Designing a minibinder against a Xanthomonas endoglucanase

Our target is the major extracellular endoglucanase of Xanthomonas, and the sequence here may cover just one domain.

Target sequence: MREDKMTLLRTLWGTVSSTTPTPTPTPTPTPSAGFSAKVIVDSKWNGGYCNRVQVTNAGTSSGTWAISLPVTGTVNNAWNVTWSQSGSTLKASGVDFNRTLAAGATAEFGFCAAG

The site has two parts: a helix rich in hydrophobic side chains, with its trailing loop, and a patch of strands bearing two tryptophans. We begin with a three-helix binder of 74 residues.

Starting binder: SLVPAEVKRQVMQMIDQIEELQRLAMAGDPDAREAYRRALRRLEMYYNMRLAVAPPDSDEARILRISLAILESN

Structure prediction before any mutation:
């Protein structure tokens, strides 16, 4: 019987060892003045959805971004972002390669939620 | 084999999402089928991004190359 690709990937990654996580300080997201967010629905199905979020530095100088967004449901996956959820609020900030944005620049992250 | 903990965590979360969407797509939800395809592409993009920054002879790079081969197989 041929094994499903996802079963192979789960088996592989389930058996790898990982380094001890370096404690990442929990970011205290401070909404940065001059950053705006555009939320784009990427996909939606019965019981869940995924969105892309485009963060733009609308200010005049380079800066690091952190935003808060309303969310429905429970976020269970996100990419290109440091994130946490408290109730119906998603707090998001950049990762190493996208946290600093020049004036006028845009970074994109995304997330999925159930519910 | 050793990989960074963040990479393993992220991959396992993405695999969990893909498996749930696959299950819903097999149950007949066409929107879940489309979301499943998008989630597979996101996983492929994530593997490629990590491979680009991993040391070339590392366990991480080797595992990422195997993962891409599995994901891209017919």
């Amino acid at each position: 019987m041929r094994e499903d690709k996802m079963t192979l990937l789960r088996t592989l990654w389930g058996t790898v060892s990982s380094t001890t996580p370096t404690p990442t300080p929990t970011p205290t997201p401070t909404p940065s003045a001059g950053f705006s967010a555009k939320v784009i629905v990427d996909s939606k199905w019965n019981g869940g959805y995924c969105n892309r979020v485009q963060v733009t530095n609308a200010g005049t100088s380079s800066g690091t971004w952190a935003i808060s967004l309303p969310v429905t449901g429970t976020v269970n996956n996100a990419w290109n972002v440091t994130w946490s959820q408290s109730g119906s609020t998603l707090k998001a900030s950049g990762v190493d390669f996208n946290r600093t944005l020049a004036a006028g620049a845009t970074a994109e992250f995304g997330f999925c939620a159930a519910g | 084999s050793l990989v960074p903990a963040e990479v393993k965590r992220q991959v396992m979360q993405m695999i969990d999402q893909i498996e749930e969407l696959q299950r819903l797509a097999m149950a007949g939800d066409p929107d879940a089928r489309e979301a499943y395809r998008r989630a597979l592409r996101r996983l492929e993009m994530y593997y490629n991004m990590r491979l680009a920054v991993a040391p070339p002879d590392s366990d991480e790079a080797r595992i990422l190359r195997i993962s891409l081969a599995i994901l891209e197989s017919n």

Every structure and outcome here is a model's prediction, plausible but untested by experiment. Each mutant is built on, and compared with, the best binder so far, which we call the working design.

1. Q17F+R38K ranks higher and becomes the working design. In the binder's first helix, Gln17 rests against target Cys112, while Phe17 also reaches target Trp45, Cys50, Asn76 and Asn77. Binder Lys38 keeps the salt bridge to target Asp42 and adds a hydrogen bond to its backbone. Either the broader packing or the new bond could explain the gain.

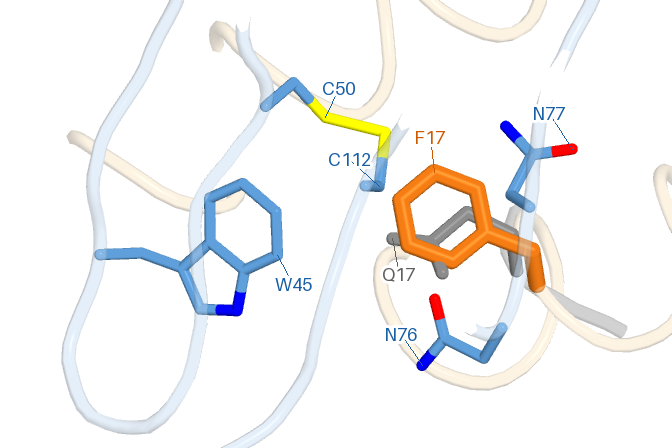
Q17F beside target Trp45, Asn77 and Cys112, with the old side chain gray, the new one orange and target residues blue. Each close-up shows one of several predicted models, with close polar atoms joined by dashes; the text counts only contacts that most of the models share.

2. D29L+Y36G+R42M+S67A ranks far lower. The binder can no longer be placed reliably, so we have no new contacts to inspect. The edits remove polar partners for target Asn46, Asp42 and Trp13, and glycine may loosen the binder's second helix.

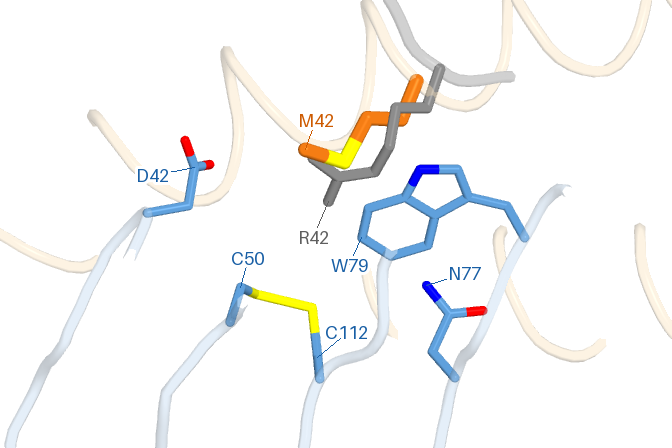
R42M near target Asp42 and Trp79.

3. With Q22R+L64V the design ranks higher, and we keep both edits. Binder Arg22 turns a hydrogen bond with target Asp4 into a salt bridge, a plausible benefit of pairing opposite charges. In the third helix, binder Val64 lies against target Trp13 as leucine does. Elsewhere, binder Arg50 gains a salt bridge to target Asp96.

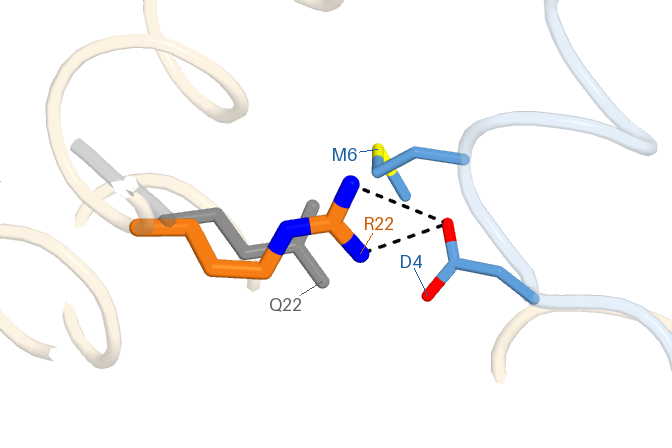
Q22R with target Asp4 and Met6.

4. L2R+V7L+Q10K+L71F ranks much lower. In the binder's opening loop, Leu2 lies along target Ser17, Ser18 and Thr19, but arginine retains only the last. Binder Phe71 loses leucine's packing against target Leu9, while the other two positions keep their partners. Poorer fit at both ends of the binder may be the cost.

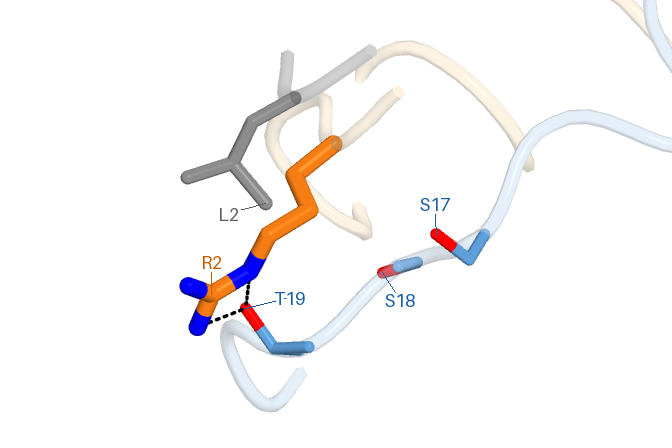
L2R alongside target Ser17, Ser18 and Thr19.

5. R42V+I70Y also ranks far lower. In the second helix, binder Val42 still meets target Trp79 but cannot form the salt bridge to target Asp42. The bulkier binder Tyr70 trades target Lys5 for Leu12, and its neighbour loses a backbone hydrogen bond to that lysine. Either disruption could matter.

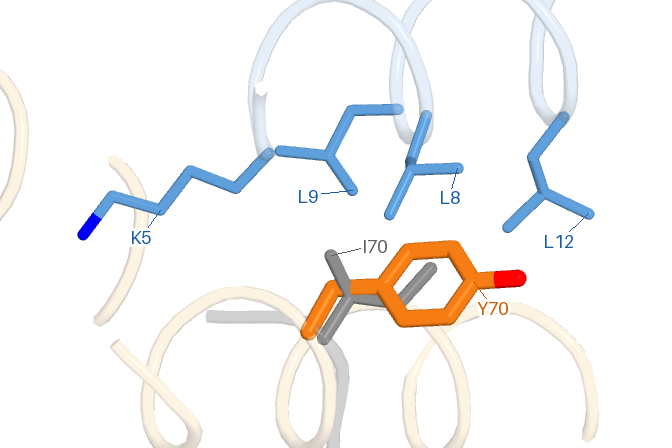
I70Y among target Lys5, Leu8, Leu9 and Leu12.

6. K8R+M49Q ranks lower. Binder Lys8 hydrogen-bonds to the backbone of target Val16; arginine leans on that valine and bonds to the backbone of target Trp13 instead. Binder Gln49 stays against target Phe97, as methionine does. These contacts offer no clear reason for the drop.

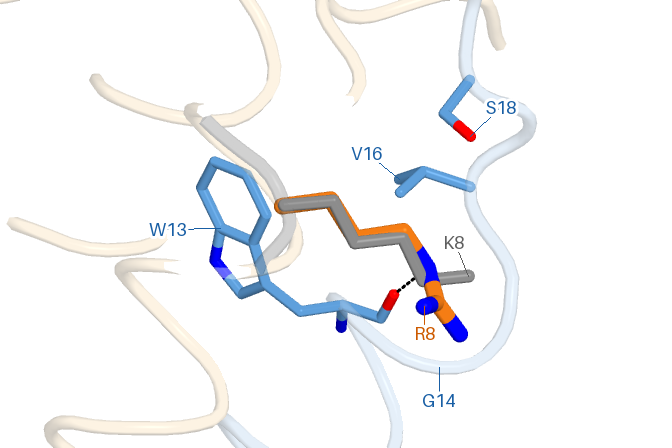
K8R near target Trp13 and Val16.

7. K8R+Y47F ranks about level, so the working design stands. Binder Arg8 makes the same switch. Binder Phe47, lacking tyrosine's hydroxyl, loses the hydrogen bond to target Trp13 but still packs there and reaches target Leu9. That bond may be dispensable while the ring remains.

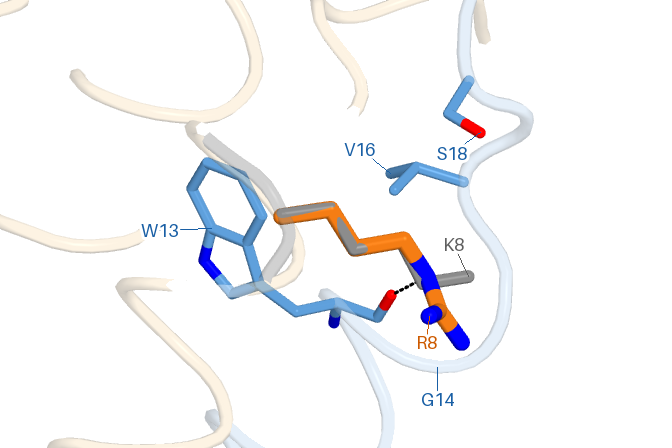
K8R with target Trp13, Gly14, Val16 and Ser18.

8. L2P+K8R leaves the ranking essentially unchanged and is not kept. Binder Pro2 only grazes the target loop that leucine covers, while binder Arg8 packs against target Trp13 and bonds to its backbone. Gains and losses may cancel.

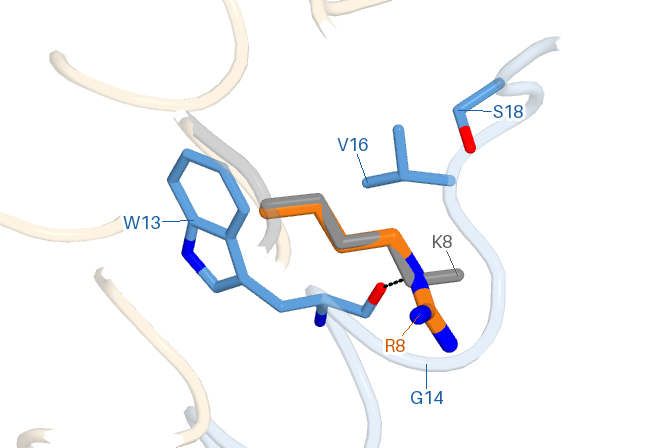
K8R beside the target stretch from Trp13 to Ser18.

9. Q10F+L21P ranks far lower. Binder Phe10 exchanges a hydrogen bond to the backbone of target Ala78 for packing against target Ala78 and Trp79. Binder Pro21 still meets target Trp45, but proline cannot donate a backbone hydrogen bond and may distort the first helix.

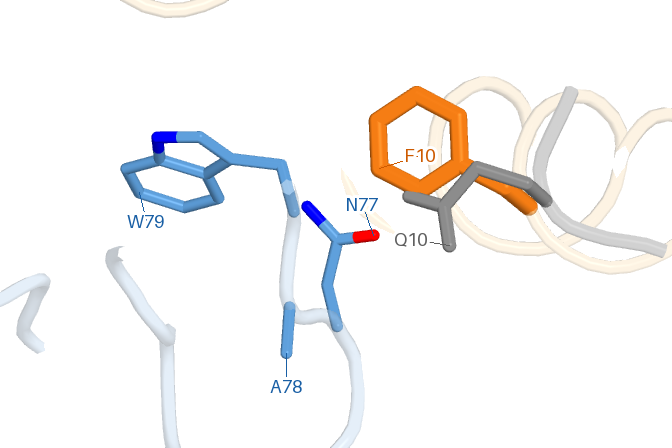
Q10F beside target Asn77, Ala78 and Trp79.

10. For P4R+M14S the ranking holds about steady, and neither edit is carried forward. Binder Pro4 only brushes the target, whereas Arg4 forms a salt bridge with target Asp96. Binder position 14 has little contact before or after. An added salt bridge, then, does not guarantee progress.

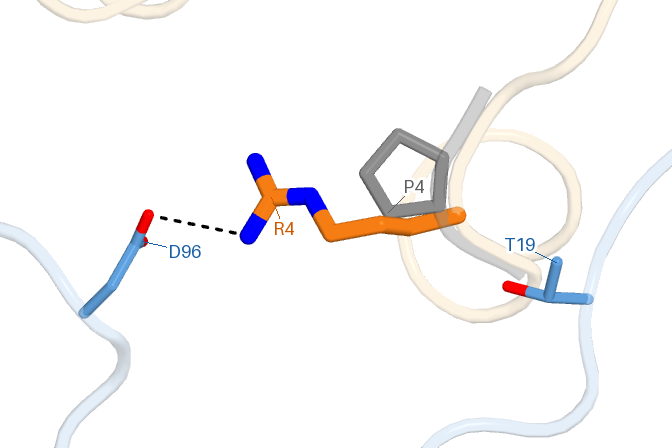
P4R with target Thr19 and Asp96.

11. F17Q+I63D ranks lower. Returning binder position 17 to glutamine gives up most of the ring's packing against the target strands. In the third helix, binder Asp63 loses contact with target Val16 and sets a charge against target Leu12 and Trp13, probably a poor match for that hydrophobic surface.

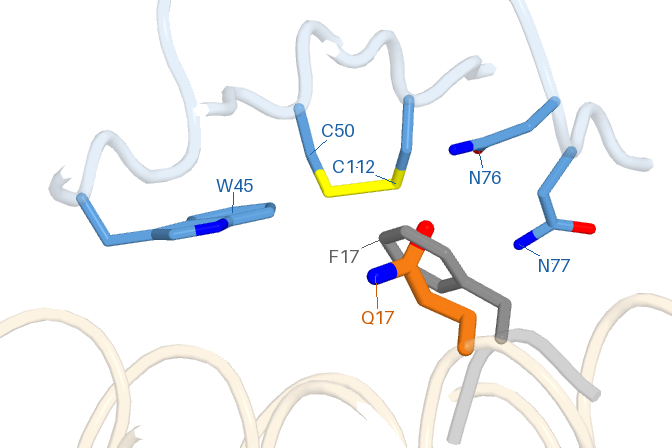
F17Q near target Trp45, Cys50, Asn77 and Cys112.

12. E6I+K8R+V11S+M49Q ranks higher, and all four edits enter the working design. Binder Ile6 finds target Thr82, where glutamate has no stable contact. Binder Ser11 keeps valine's packing against target Trp13 and adds a hydrogen bond to it. Binder Arg8 now bonds to the target backbone at Trp13 and Gly14 as well as Val16, and binder Gln49 stays on target Phe97. Since K8R+M49Q alone ranks lower, E6I, V11S or both appear to make the difference.

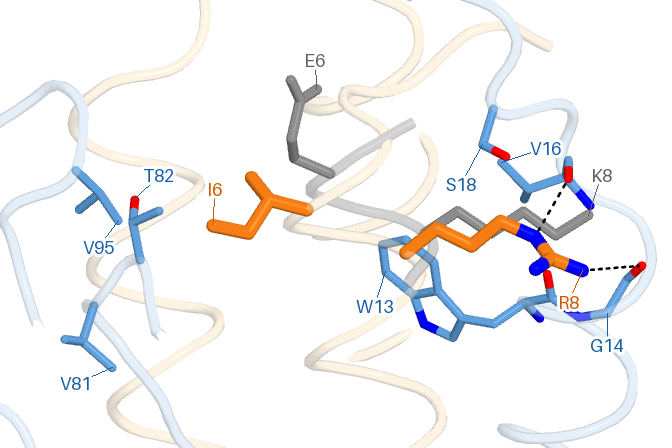
K8R and E6I with target Trp13, Gly14, Val16 and Thr82.

13. A32L+Y47D ranks much lower. Binder Leu32 touches target Trp45, as alanine does. Binder Asp47, however, loses tyrosine's hydrogen bond and nearly all its packing against target Trp13. Since the mutant carrying Y47F holds level, swapping the ring for a charge is the likelier cause.

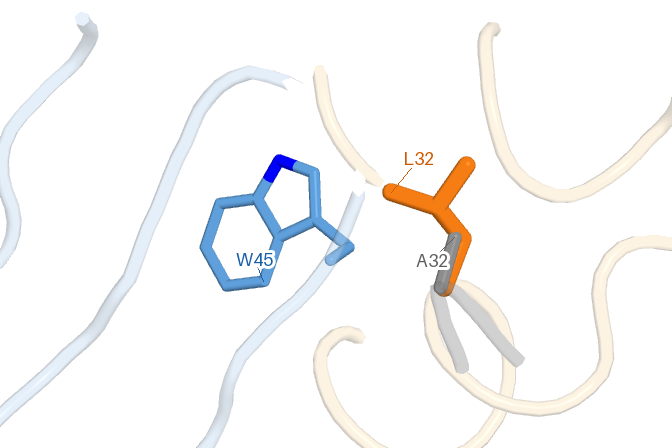
A32L next to target Trp45.

14. L2E+E19H+R42K+R50G ranks far lower too. Binder His19 stays against target Met6 but drops the salt bridge to target Arg10, and binder Gly50 drops the one to target Asp96. Binder position 2 shifts from target Ser17 to Thr19, while binder Lys42 preserves arginine's contacts. The lost charge pairs and a glycine within a helix may all contribute.

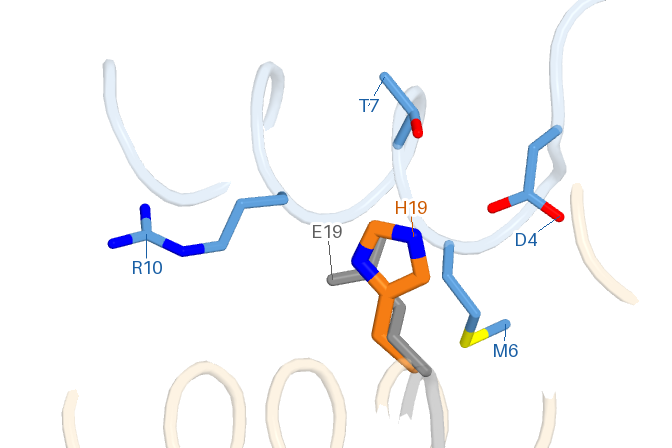
E19H among target Asp4, Met6, Thr7 and Arg10.

15. With A35N+S73Y the design ranks lower. Binder Asn35 still meets target Trp45, and binder Tyr73 keeps its backbone hydrogen bond to target Lys5. Nearby binder Ala32 loses touch with that tryptophan, suggesting that asparagine crowds a spot suited to alanine.

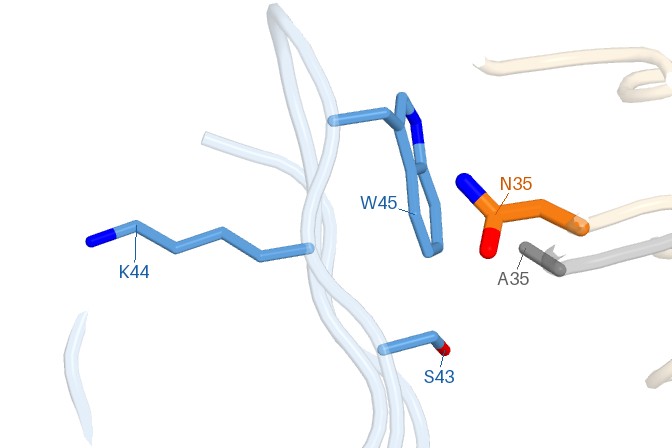
A35N beside target Ser43, Lys44 and Trp45.

16. F17N+I63V ranks about the same and is not adopted. Of phenylalanine's partners, binder Asn17 retains only target Asn77, while binder Val63 keeps all of isoleucine's. The ring therefore seems dispensable here, which points toward I63D as the trouble in mutant 11.

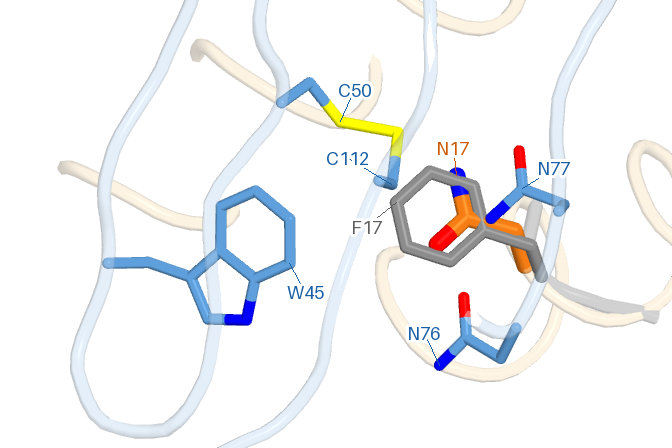
F17N near target Trp45, Cys50, Asn77 and Cys112.

The best design overall is mutant 12, carrying E6I+K8R+V11S+Q17F+Q22R+R38K+M49Q+L64V. It ranks far higher than the start, and its interface is predicted with confidence.

Final binder: SLVPAIVRRQSMQMIDFIEELRRLAMAGDPDAREAYRKALRRLEMYYNQRLAVAPPDSDEARIVRISLAILESN

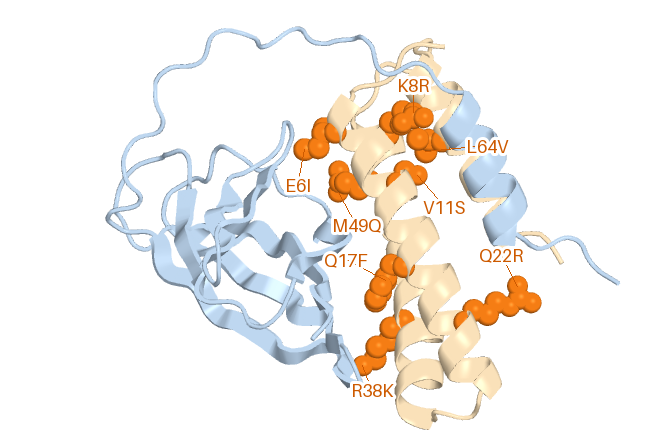
The final complex, with the target pale blue, the binder pale orange and side chains that differ from the start as orange spheres.

So what does this target want? Every mutant combines edits, so preferences at single positions remain inferences. Along the target helix, the predictions favor a largely hydrophobic cradle around Trp13: an aromatic ring at binder position 47 and aliphatic side chains at 7, 63 and 64, with binder Ile15, Ile70 and Leu71 covering target Leu9. Binder Ser11 and Ser67 supply hydrogen bonds to the tryptophan, and binder Arg8 engages the nearby backbone, though arginine is no improvement in several other combinations.

Across the target strands, the predictions favor binder Leu21 and small residues at 32 and 35 against target Trp45, with more freedom at binder position 17. They also favor complementary charges: acidic binder residues 16 and 19 facing target Arg10, and basic binder residues 42 and 50 facing target Asp42 and Asp96. They argue against giving up those pairs, placing aspartate beside target Trp13, or putting proline or glycine inside the binder's helices.